# Editing an antibody Fv against phosphoribosylglycinamide formyltransferase

Target, bacterial phosphoribosylglycinamide formyltransferase (possibly one domain): MILSMRIITELKEILYAKGLTLKFVAQELEKRLNKPYTLANLSNKLRNETITYREMKLIAEIIGSNLELK

Starting Fv, with heavy (HC) and light (LC) chains each numbered sequentially: VH: EVQLVQSGAEVKKPGASVKVSCKASGYTLTDYFMHWVRQAPGQGLEWIGYISLRYSAITYRRKFQGRVTMTADTSTSTVYMELSSLRSEDTAVYYCARPLSRESFYFLGYWGQGTLVTVSS VL: DVQVTQSPSSLSASVGDRVTITCRSSQSLLEFDGINLLSWYLHKPGKAPQLLIYEASSLASGVPDRFSGSGSGTDFTLTISSLQPEDFATYYCQQSYDPTQTFGQGTKVEIK

Predicted complex (target, then binder):
Amino acid sequence: MILSMRIITELKEILYAKGLTLKFVAQELEKRLNKPYTLANLSNKLRNETITYREMKLIAEIIGSNLELK
Amino acid sequence: EVQLVQSGAEVKKPGASVKVSCKASGYTLTDYFMHWVRQAPGQGLEWIGYISLRYSAITYRRKFQGRVTMTADTSTSTVYMELSSLRSEDTAVYYCARPLSRESFYFLGYWGQGTLVTVSS
Amino acid sequence: DVQVTQSPSSLSASVGDRVTITCRSSQSLLEFDGINLLSWYLHKPGKAPQLLIYEASSLASGVPDRFSGSGSGTDFTLTISSLQPEDFATYYCQQSYDPTQTFGQGTKVEIK
Repeated sequence: MILSMRIITELKEILYAKGLTLKFVAQELEKRLNKPYTLANLSNKLRNETITYREMKLIAEIIGSNLELK
Repeated sequence: EVQLVQSGAEVKKPGASVKVSCKASGYTLTDYFMHWVRQAPGQGLEWIGYISLRYSAITYRRKFQGRVTMTADTSTSTVYMELSSLRSEDTAVYYCARPLSRESFYFLGYWGQGTLVTVSS
Repeated sequence: DVQVTQSPSSLSASVGDRVTITCRSSQSLLEFDGINLLSWYLHKPGKAPQLLIYEASSLASGVPDRFSGSGSGTDFTLTISSLQPEDFATYYCQQSYDPTQTFGQGTKVEIK
């Protein structure tokens, strides 16, 4: 049986495991999207579940892990 | 019941290495991070690093980078911490510690009994 | 790195006293999901550390309810409402907000 985790909880655990921060992810998103992207922007999108598929795919690339999108 | 049982006390010379073991029981080793924390005489607790077997990832405190290596043997449910180029200030009790739960993975709920490493200079 | 500083470094108290220990962080430990990534530990000579409080205010299993934690962001407090003989120990706060974790310097609670 495969245990399911919320995407946000999985992201937190992967960041923690790899010694990365949400701030780092936001900085990398800003570079890849070529537009302003703050820690506050990322945090709000994660909290409100308004983050896009494109953004989640970029996050997965930045952290080097596969995230299960639901 | 979760238990972490560590290897016995060690006495080492400066320049040597020490490898402390932490045998886990009562849970699946690969599901949880394993942290290492030490306390030198008269000092507070000092975090060394952690290993995540689930994500094949390791994070060390900068001051230990290059001198510490954390490994695991899942067949014996054991995690190891090796500290090289020992100095007298590395004399301490070394603890392994596991997170409280998968959900509360930030907080160290289970601790080994400690291993005294003495470095005579 | 995120630093945490405890106050006081030591204190003397009698059984039955109310004890308050503070922990101040160099930056906010409030994670985006509303959780403070701060914990409190008790440590006695010859014994392993024991988790008392997690998420700033949640009591760990098996810990007596005379222990409580409060605070958010940068300022946190551990309170022992009525000190018992077994509570004479050194107490540590720990931040887990930064993956490079840090403990406070410790607060030694001694019998008066």

All structures and binding effects were computed rather than measured, and may be mistaken.

## HC p.Ser52Asp/p.Tyr55Ile

The first variant changed two CDR-H2 residues. HC Ser52 had grazed target Ala17, while HC Tyr55 had hydrogen-bonded to target Glu13 and packed against Glu13, Ile14 and Ala17.

Predicted binding after these edits was far worse than that of the parent sequence. No reliable pose emerged, but isoleucine cannot supply tyrosine's hydrogen bond, and aspartate may have repelled target Glu13.

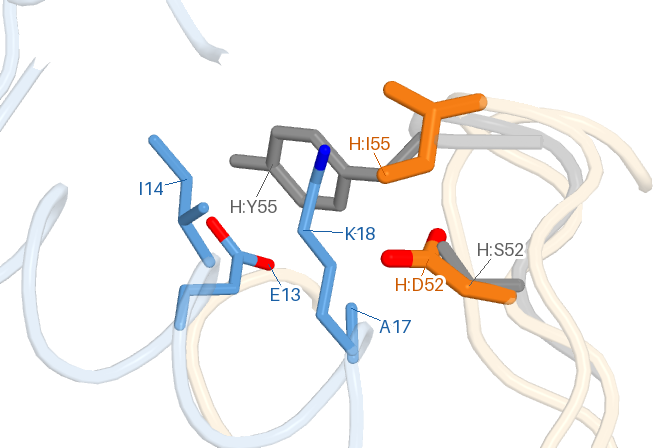
HC p.Ser52Asp/p.Tyr55Ile overlaid on the parent pose, with old side chains gray, new ones orange and target Glu13, Ile14, Ala17 and Lys18 blue. In every panel, a dashed line is a polar contact in that particular model; the discussion ignores those that don't recur across predictions.

## HC p.Tyr55Asp/LC p.Asp33Gln

Aspartate replaced the HC Tyr55 ring beside target Glu13, and glutamine replaced LC Asp33, a CDR-L1 salt-bridge partner of target Lys12.

With these edits, the binder was predicted to hold the target far less firmly. It could not be placed confidently. An acid facing target Glu13 was a plausible liability, although neither edit was tested alone.

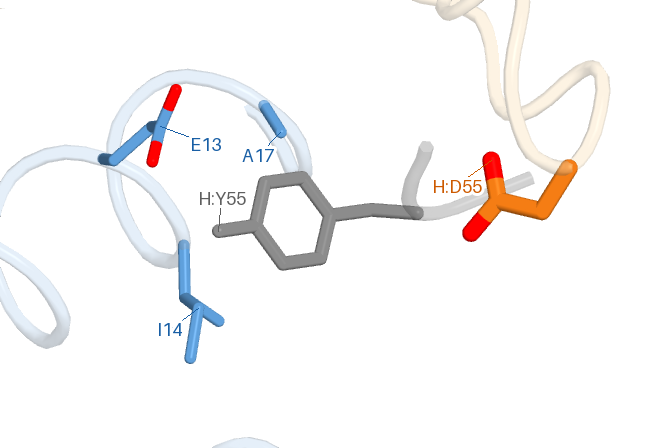
HC p.Tyr55Asp overlaid on the parent pose, with target Glu13, Ile14 and Ala17.

## HC p.Phe105Lys

Lysine replaced HC Phe105 in CDR-H3, whose ring had rested against target Lys12, Glu13 and Tyr16.

This variant greatly underperformed the parent sequence in predicted binding. Its pose was uncertain, but the edit probably sacrificed aromatic packing while bringing a positive charge near target Lys12.

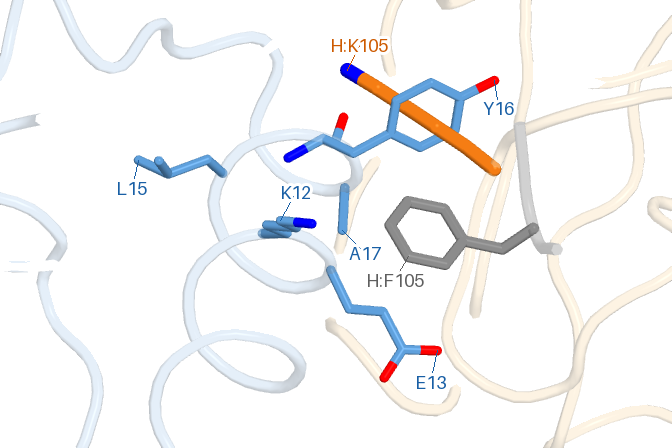
HC p.Phe105Lys overlaid on the parent pose, with target Lys12, Glu13 and Tyr16.

## HC p.Phe105Leu/LC p.Phe32Asp

HC Phe105 became leucine, and LC Phe32 became aspartate. The latter had packed against target Ile8, Lys12, Leu22, Ser43 and Leu46, with a backbone hydrogen bond to Arg47.

With both edits, the binder was expected to grip the target worse. No dependable pose separated their effects, though leucine may have covered target Lys12, Glu13 and Tyr16 less well than a flat ring.

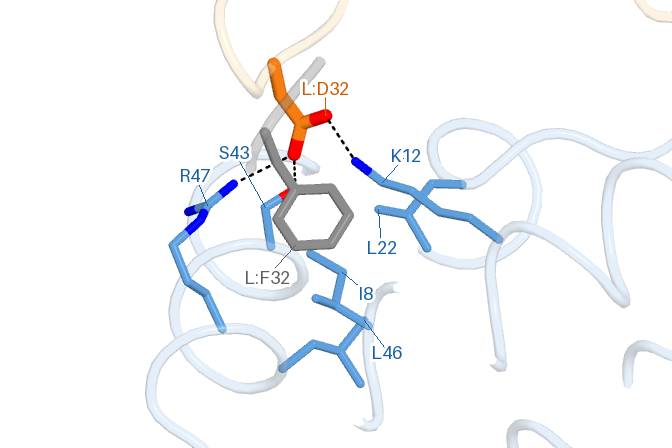
LC p.Phe32Asp with target Ile8, Lys12, Leu22, Ser43, Leu46 and Arg47.

## LC p.Glu31Leu

Leucine replaced LC Glu31 in CDR-L1, which had lain against target Lys12 and formed a salt bridge with it.

Computed binding after this edit was far worse than that of the parent sequence. The new contacts could not be assigned, but leucine cannot pair with lysine's charge, suggesting that the salt bridge mattered.

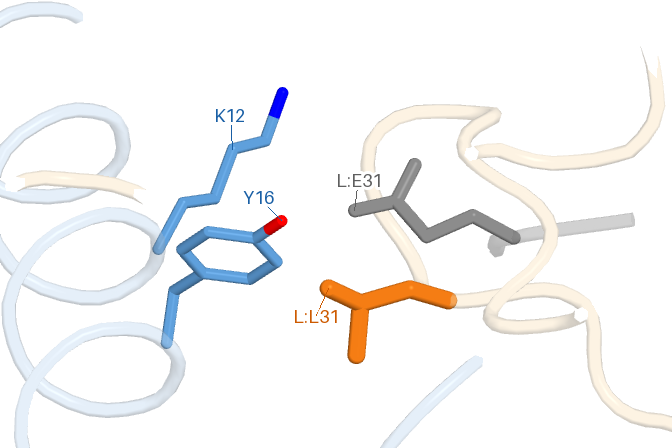
LC p.Glu31Leu with target Lys12 and Tyr16.

## HC p.Tyr55His/p.Phe105Gly

Histidine and glycine replaced HC Tyr55 and HC Phe105, whose rings had both touched target Glu13 and its helical neighbours.

The modelled binder held the target less firmly. It had no trustworthy pose. Glycine offers no side chain for packing, and the shorter histidine may not have matched tyrosine's reach.

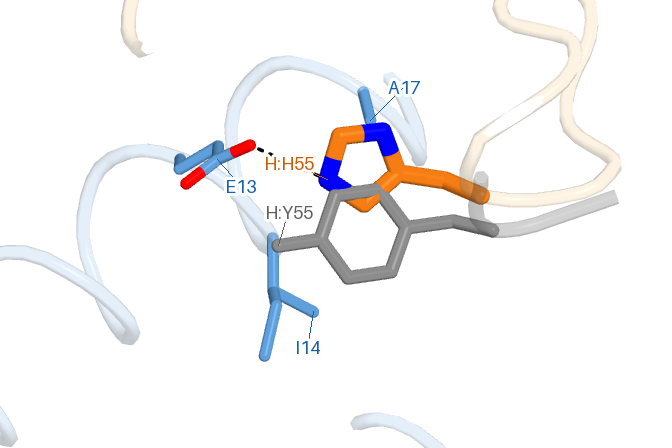
HC p.Tyr55His with target Glu13, Ile14 and Ala17.

## HC p.Ser52Tyr/p.Tyr55Trp

This variant enlarged HC Ser52, at the edge of target Ala17, and HC Tyr55, the hydrogen-bond partner of target Glu13.

It underperformed the parent sequence in computed binding. With the pose unresolved, crowding of CDR-H2 and loss of the HC Tyr55 hydroxyl remained only possible explanations.

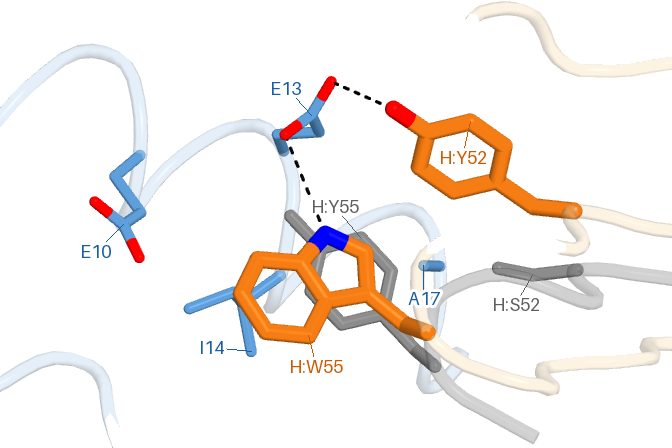
HC p.Ser52Tyr/p.Tyr55Trp with target Glu10, Glu13, Ile14 and Ala17.

## HC p.Phe33His/p.Ile58Met

Histidine replaced HC Phe33 in CDR-H1, which had contacted target Glu13, Tyr16 and Ala17. Methionine replaced HC Ile58 in CDR-H2, which had only brushed Ala17.

With these edits, the binder was predicted to grip the target about the same, and the parent sequence stayed. HC His33 retained target Tyr16 and Ala17, and HC Met58 remained peripheral. Phenylalanine's contact with target Glu13 therefore seemed dispensable.

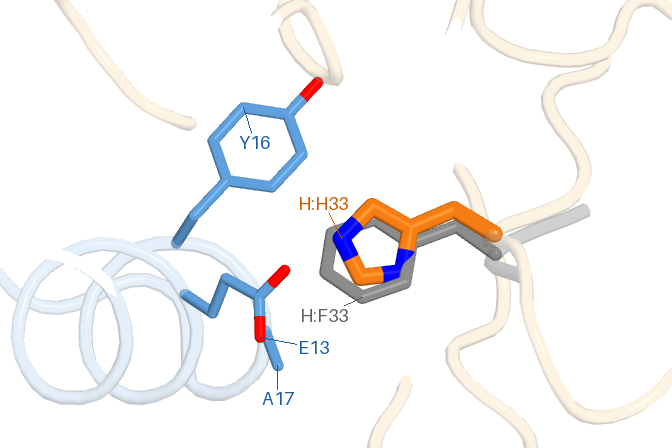
HC p.Phe33His with target Glu13, Tyr16 and Ala17.

## LC p.Phe32Asp/p.Gln101Tyr

Aspartate replaced LC Phe32 on the patch around target Lys12 and Ser43. Tyrosine replaced LC Gln101 in CDR-L3, which had hydrogen-bonded to target Tyr16.

Predicted binding was on par with that of the parent sequence, so neither edit was kept. LC Asp32 formed a salt bridge with target Lys12 and a hydrogen bond to Ser43, keeping the backbone bond to Arg47. LC Tyr101 packed against target Tyr16 without the hydrogen bond. Gains and losses may have cancelled.

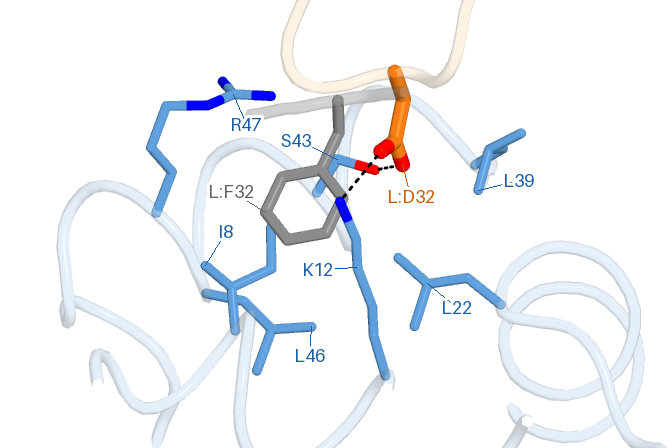
LC p.Phe32Asp with target Lys12, Ser43 and Arg47.

## LC p.Phe32Asp/p.Asp33Gln

These edits moved an acid one position along CDR-L1. LC Phe32 had packed around target Lys12 and Ser43, while LC Asp33 had paired with Lys12's charge.

The binder was predicted to hold the target more firmly, and this variant became the parent sequence. LC Asp32 took over the salt bridge to target Lys12, hydrogen-bonded to Ser43 and touched Leu39, while LC Gln33 lay against target Ile8. Relocating the acid may have suited this site better than adding another, since LC p.Phe32Asp had brought no gain in variants retaining LC Asp33, although those carried other edits.

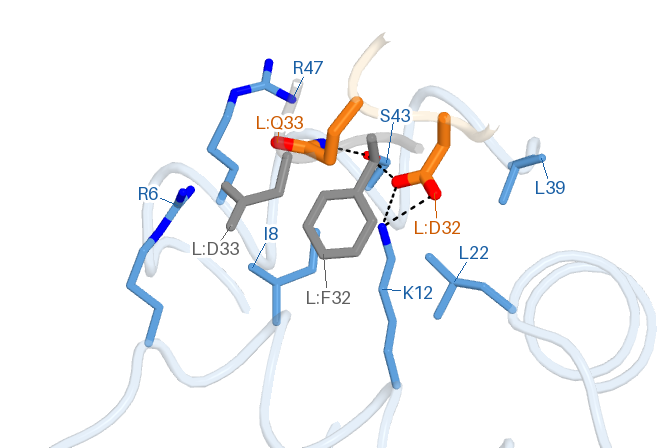
LC p.Phe32Asp/p.Asp33Gln with target Ile8, Lys12, Leu39 and Ser43.

## HC p.Phe33Ile/LC p.Glu31Asp

Smaller side chains replaced HC Phe33, which had touched target Glu13, Tyr16 and Ala17, and LC Glu31, which had paired with target Lys12.

This variant outperformed the parent sequence in predicted binding, and both edits were carried forward. HC Ile33 packed against target Tyr16 and Ala17, and LC Asp31 preserved the salt bridge. A shorter acid may cost less flexibility on binding, but the contacts did not clearly explain the gain or single out either edit.

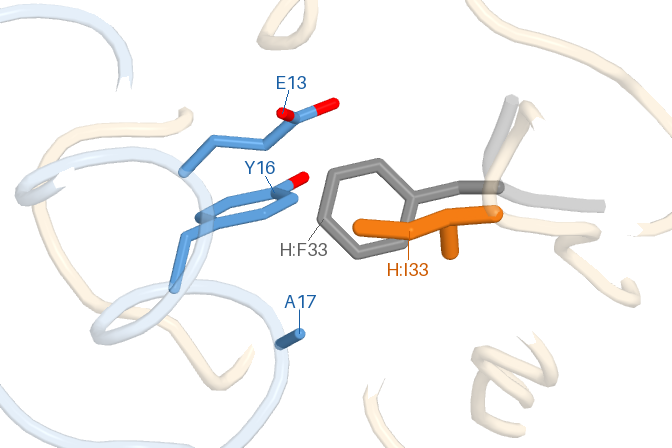
HC p.Phe33Ile with target Glu13, Tyr16 and Ala17.

## HC p.Glu103Asp/p.Phe105Leu

Two CDR-H3 side chains were trimmed: HC Glu103, which had rested on target Met5, and HC Phe105, which had spanned target Lys12, Glu13 and Tyr16.

With these edits, the modelled binder gripped the target far worse. HC Asp103 scarcely reached target Thr9, and HC Leu105 kept only Glu13. Neighbouring HC Arg102 also lost its packing against target Met5 and Glu13, suggesting a looser fit across the loop.

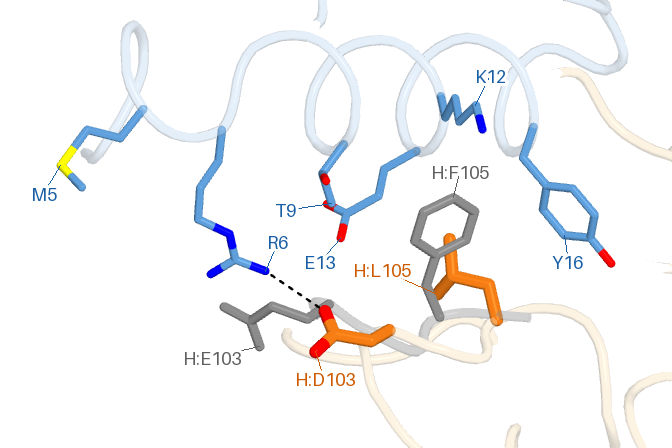
HC p.Glu103Asp/p.Phe105Leu with target Met5, Thr9, Lys12, Glu13 and Tyr16.

## HC p.Phe105Leu/LC p.Asp31Glu

Leucine again replaced HC Phe105 on the target helix, while LC Asp31, paired with target Lys12, reverted to glutamate.

Computed binding was worse than that of the parent sequence. LC Glu31 kept the salt bridge. HC Leu105 touched target Glu13 and Tyr16 but missed Lys12, and HC Arg102 again lost packing. Removing the ring probably hurt, though the reversion may have contributed.

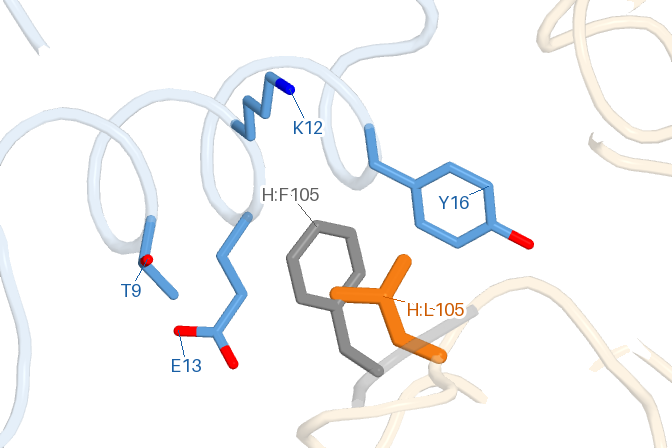
HC p.Phe105Leu with target Thr9, Lys12, Glu13 and Tyr16.

## HC p.Tyr50Pro

Proline replaced HC Tyr50 in CDR-H2, which had packed against target Tyr16 and Ala17 and hydrogen-bonded to the Tyr16 backbone.

With this edit, the binder was expected to hold the target more firmly, and it became the parent sequence. HC Pro50 hardly reached target Ala17, and HC Tyr55 lost its contact there, but HC Thr59 gained a hydrogen bond to the Ala17 backbone. Removing the bulky ring may have let the loop settle differently, an indirect benefit that could outweigh lost contacts.

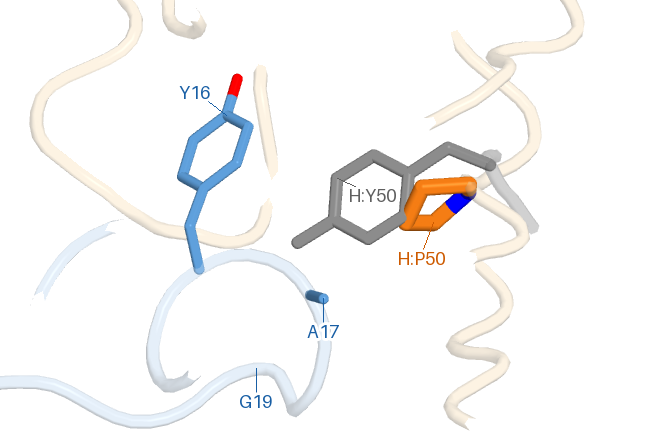
HC p.Tyr50Pro with target Tyr16, Ala17 and Gly19.

## HC p.Tyr55Met/p.Arg102Lys

Both edits changed partners of target Glu13. HC Tyr55 had supplied a hydrogen bond, and HC Arg102 a salt bridge along with packing against target Met5.

This variant fell far short of the parent sequence in predicted binding. HC Met55 still packed against target Glu13 and Ile14 but made no hydrogen bond, and HC Lys102 touched only target Ile2 and Met5. A new salt bridge from HC Arg54 to target Glu13 apparently could not compensate.

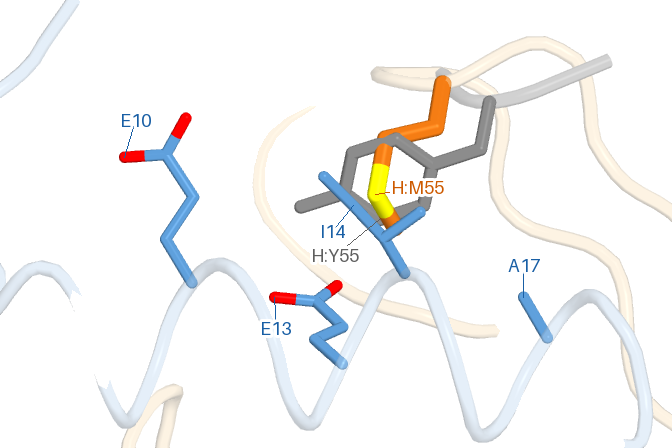
HC p.Tyr55Met with target Glu10, Glu13, Ile14 and Ala17.

## HC p.Phe105Gln

A polar amide replaced the HC Phe105 ring that had covered target Lys12, Glu13 and Tyr16.

With this edit, the binder was predicted to grip the target far worse. HC Gln105 hydrogen-bonded to target Glu13 but lost Lys12 and Tyr16, while HC Tyr55 lost its own bond to Glu13. A new polar contact seemed a poor substitute for broad aromatic packing.

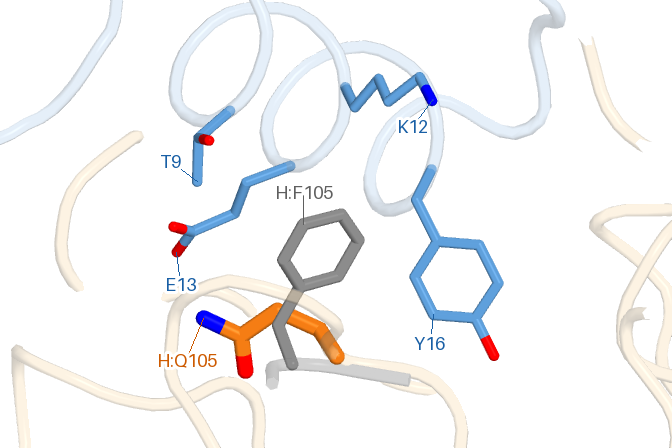
HC p.Phe105Gln with target Thr9, Lys12, Glu13 and Tyr16.

## HC p.Ile58Tyr/p.Arg102Trp

Aromatic residues replaced HC Ile58, which had skimmed target Ala17, and HC Arg102, which had touched target Met5 and paired with Glu13.

Predicted binding after these edits was worse than that of the parent sequence. HC Tyr58 stayed peripheral, and HC Trp102 packed against target Met5 and Thr9. The salt bridge disappeared, as did the hydrogen bonds from HC Tyr55 and HC Thr59, probably outweighing a new bond from HC Ser52 to target Glu13.

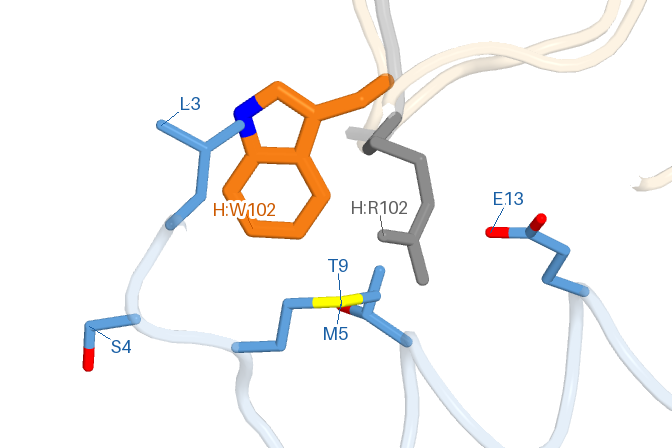
HC p.Arg102Trp with target Met5, Thr9 and Glu13.

## The final design

The best design carried HC p.Phe33Ile/p.Tyr50Pro and LC p.Glu31Asp/p.Phe32Asp/p.Asp33Gln. Its predicted binding was far better than that of the starting Fv, with moderate confidence in the modelled interface.

Final sequence: VH: EVQLVQSGAEVKKPGASVKVSCKASGYTLTDYIMHWVRQAPGQGLEWIGPISLRYSAITYRRKFQGRVTMTADTSTSTVYMELSSLRSEDTAVYYCARPLSRESFYFLGYWGQGTLVTVSS VL: DVQVTQSPSSLSASVGDRVTITCRSSQSLLDDQGINLLSWYLHKPGKAPQLLIYEASSLASGVPDRFSGSGSGTDFTLTISSLQPEDFATYYCQQSYDPTQTFGQGTKVEIK

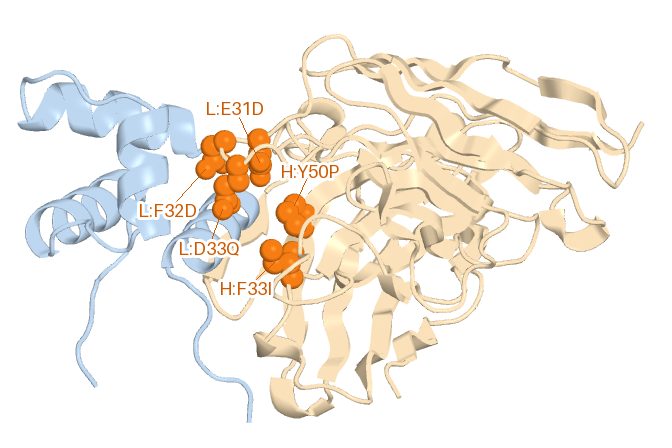
The final complex, with the target pale blue, the binder pale orange and side chains that differ from the start as orange spheres.

## What this target wants from a binder

The predictions favored an interface centred on the target helix bearing Lys12, Glu13, Tyr16 and Ala17. Target Lys12 was best served by aspartates at LC 31 and LC 32, with neutral glutamine at LC 33. Target Glu13 favored the hydroxyl of HC Tyr55 and the charge of HC Arg102, while the ring of HC Phe105 spanned target Lys12, Glu13 and Tyr16.

Around target Tyr16 and Ala17, the predictions favored compact HC Ile33 and HC Pro50, with HC Thr59 bonding to the target backbone. HC His35, HC Tyr106 and LC Gln101 completed the packing around Tyr16.

The predictions argued against a hydrophobic residue in place of the acid at LC 31, and against replacing HC Phe105, HC Tyr55 or HC Arg102. Every variant that did so fared worse, although the last two positions were only ever changed alongside another edit.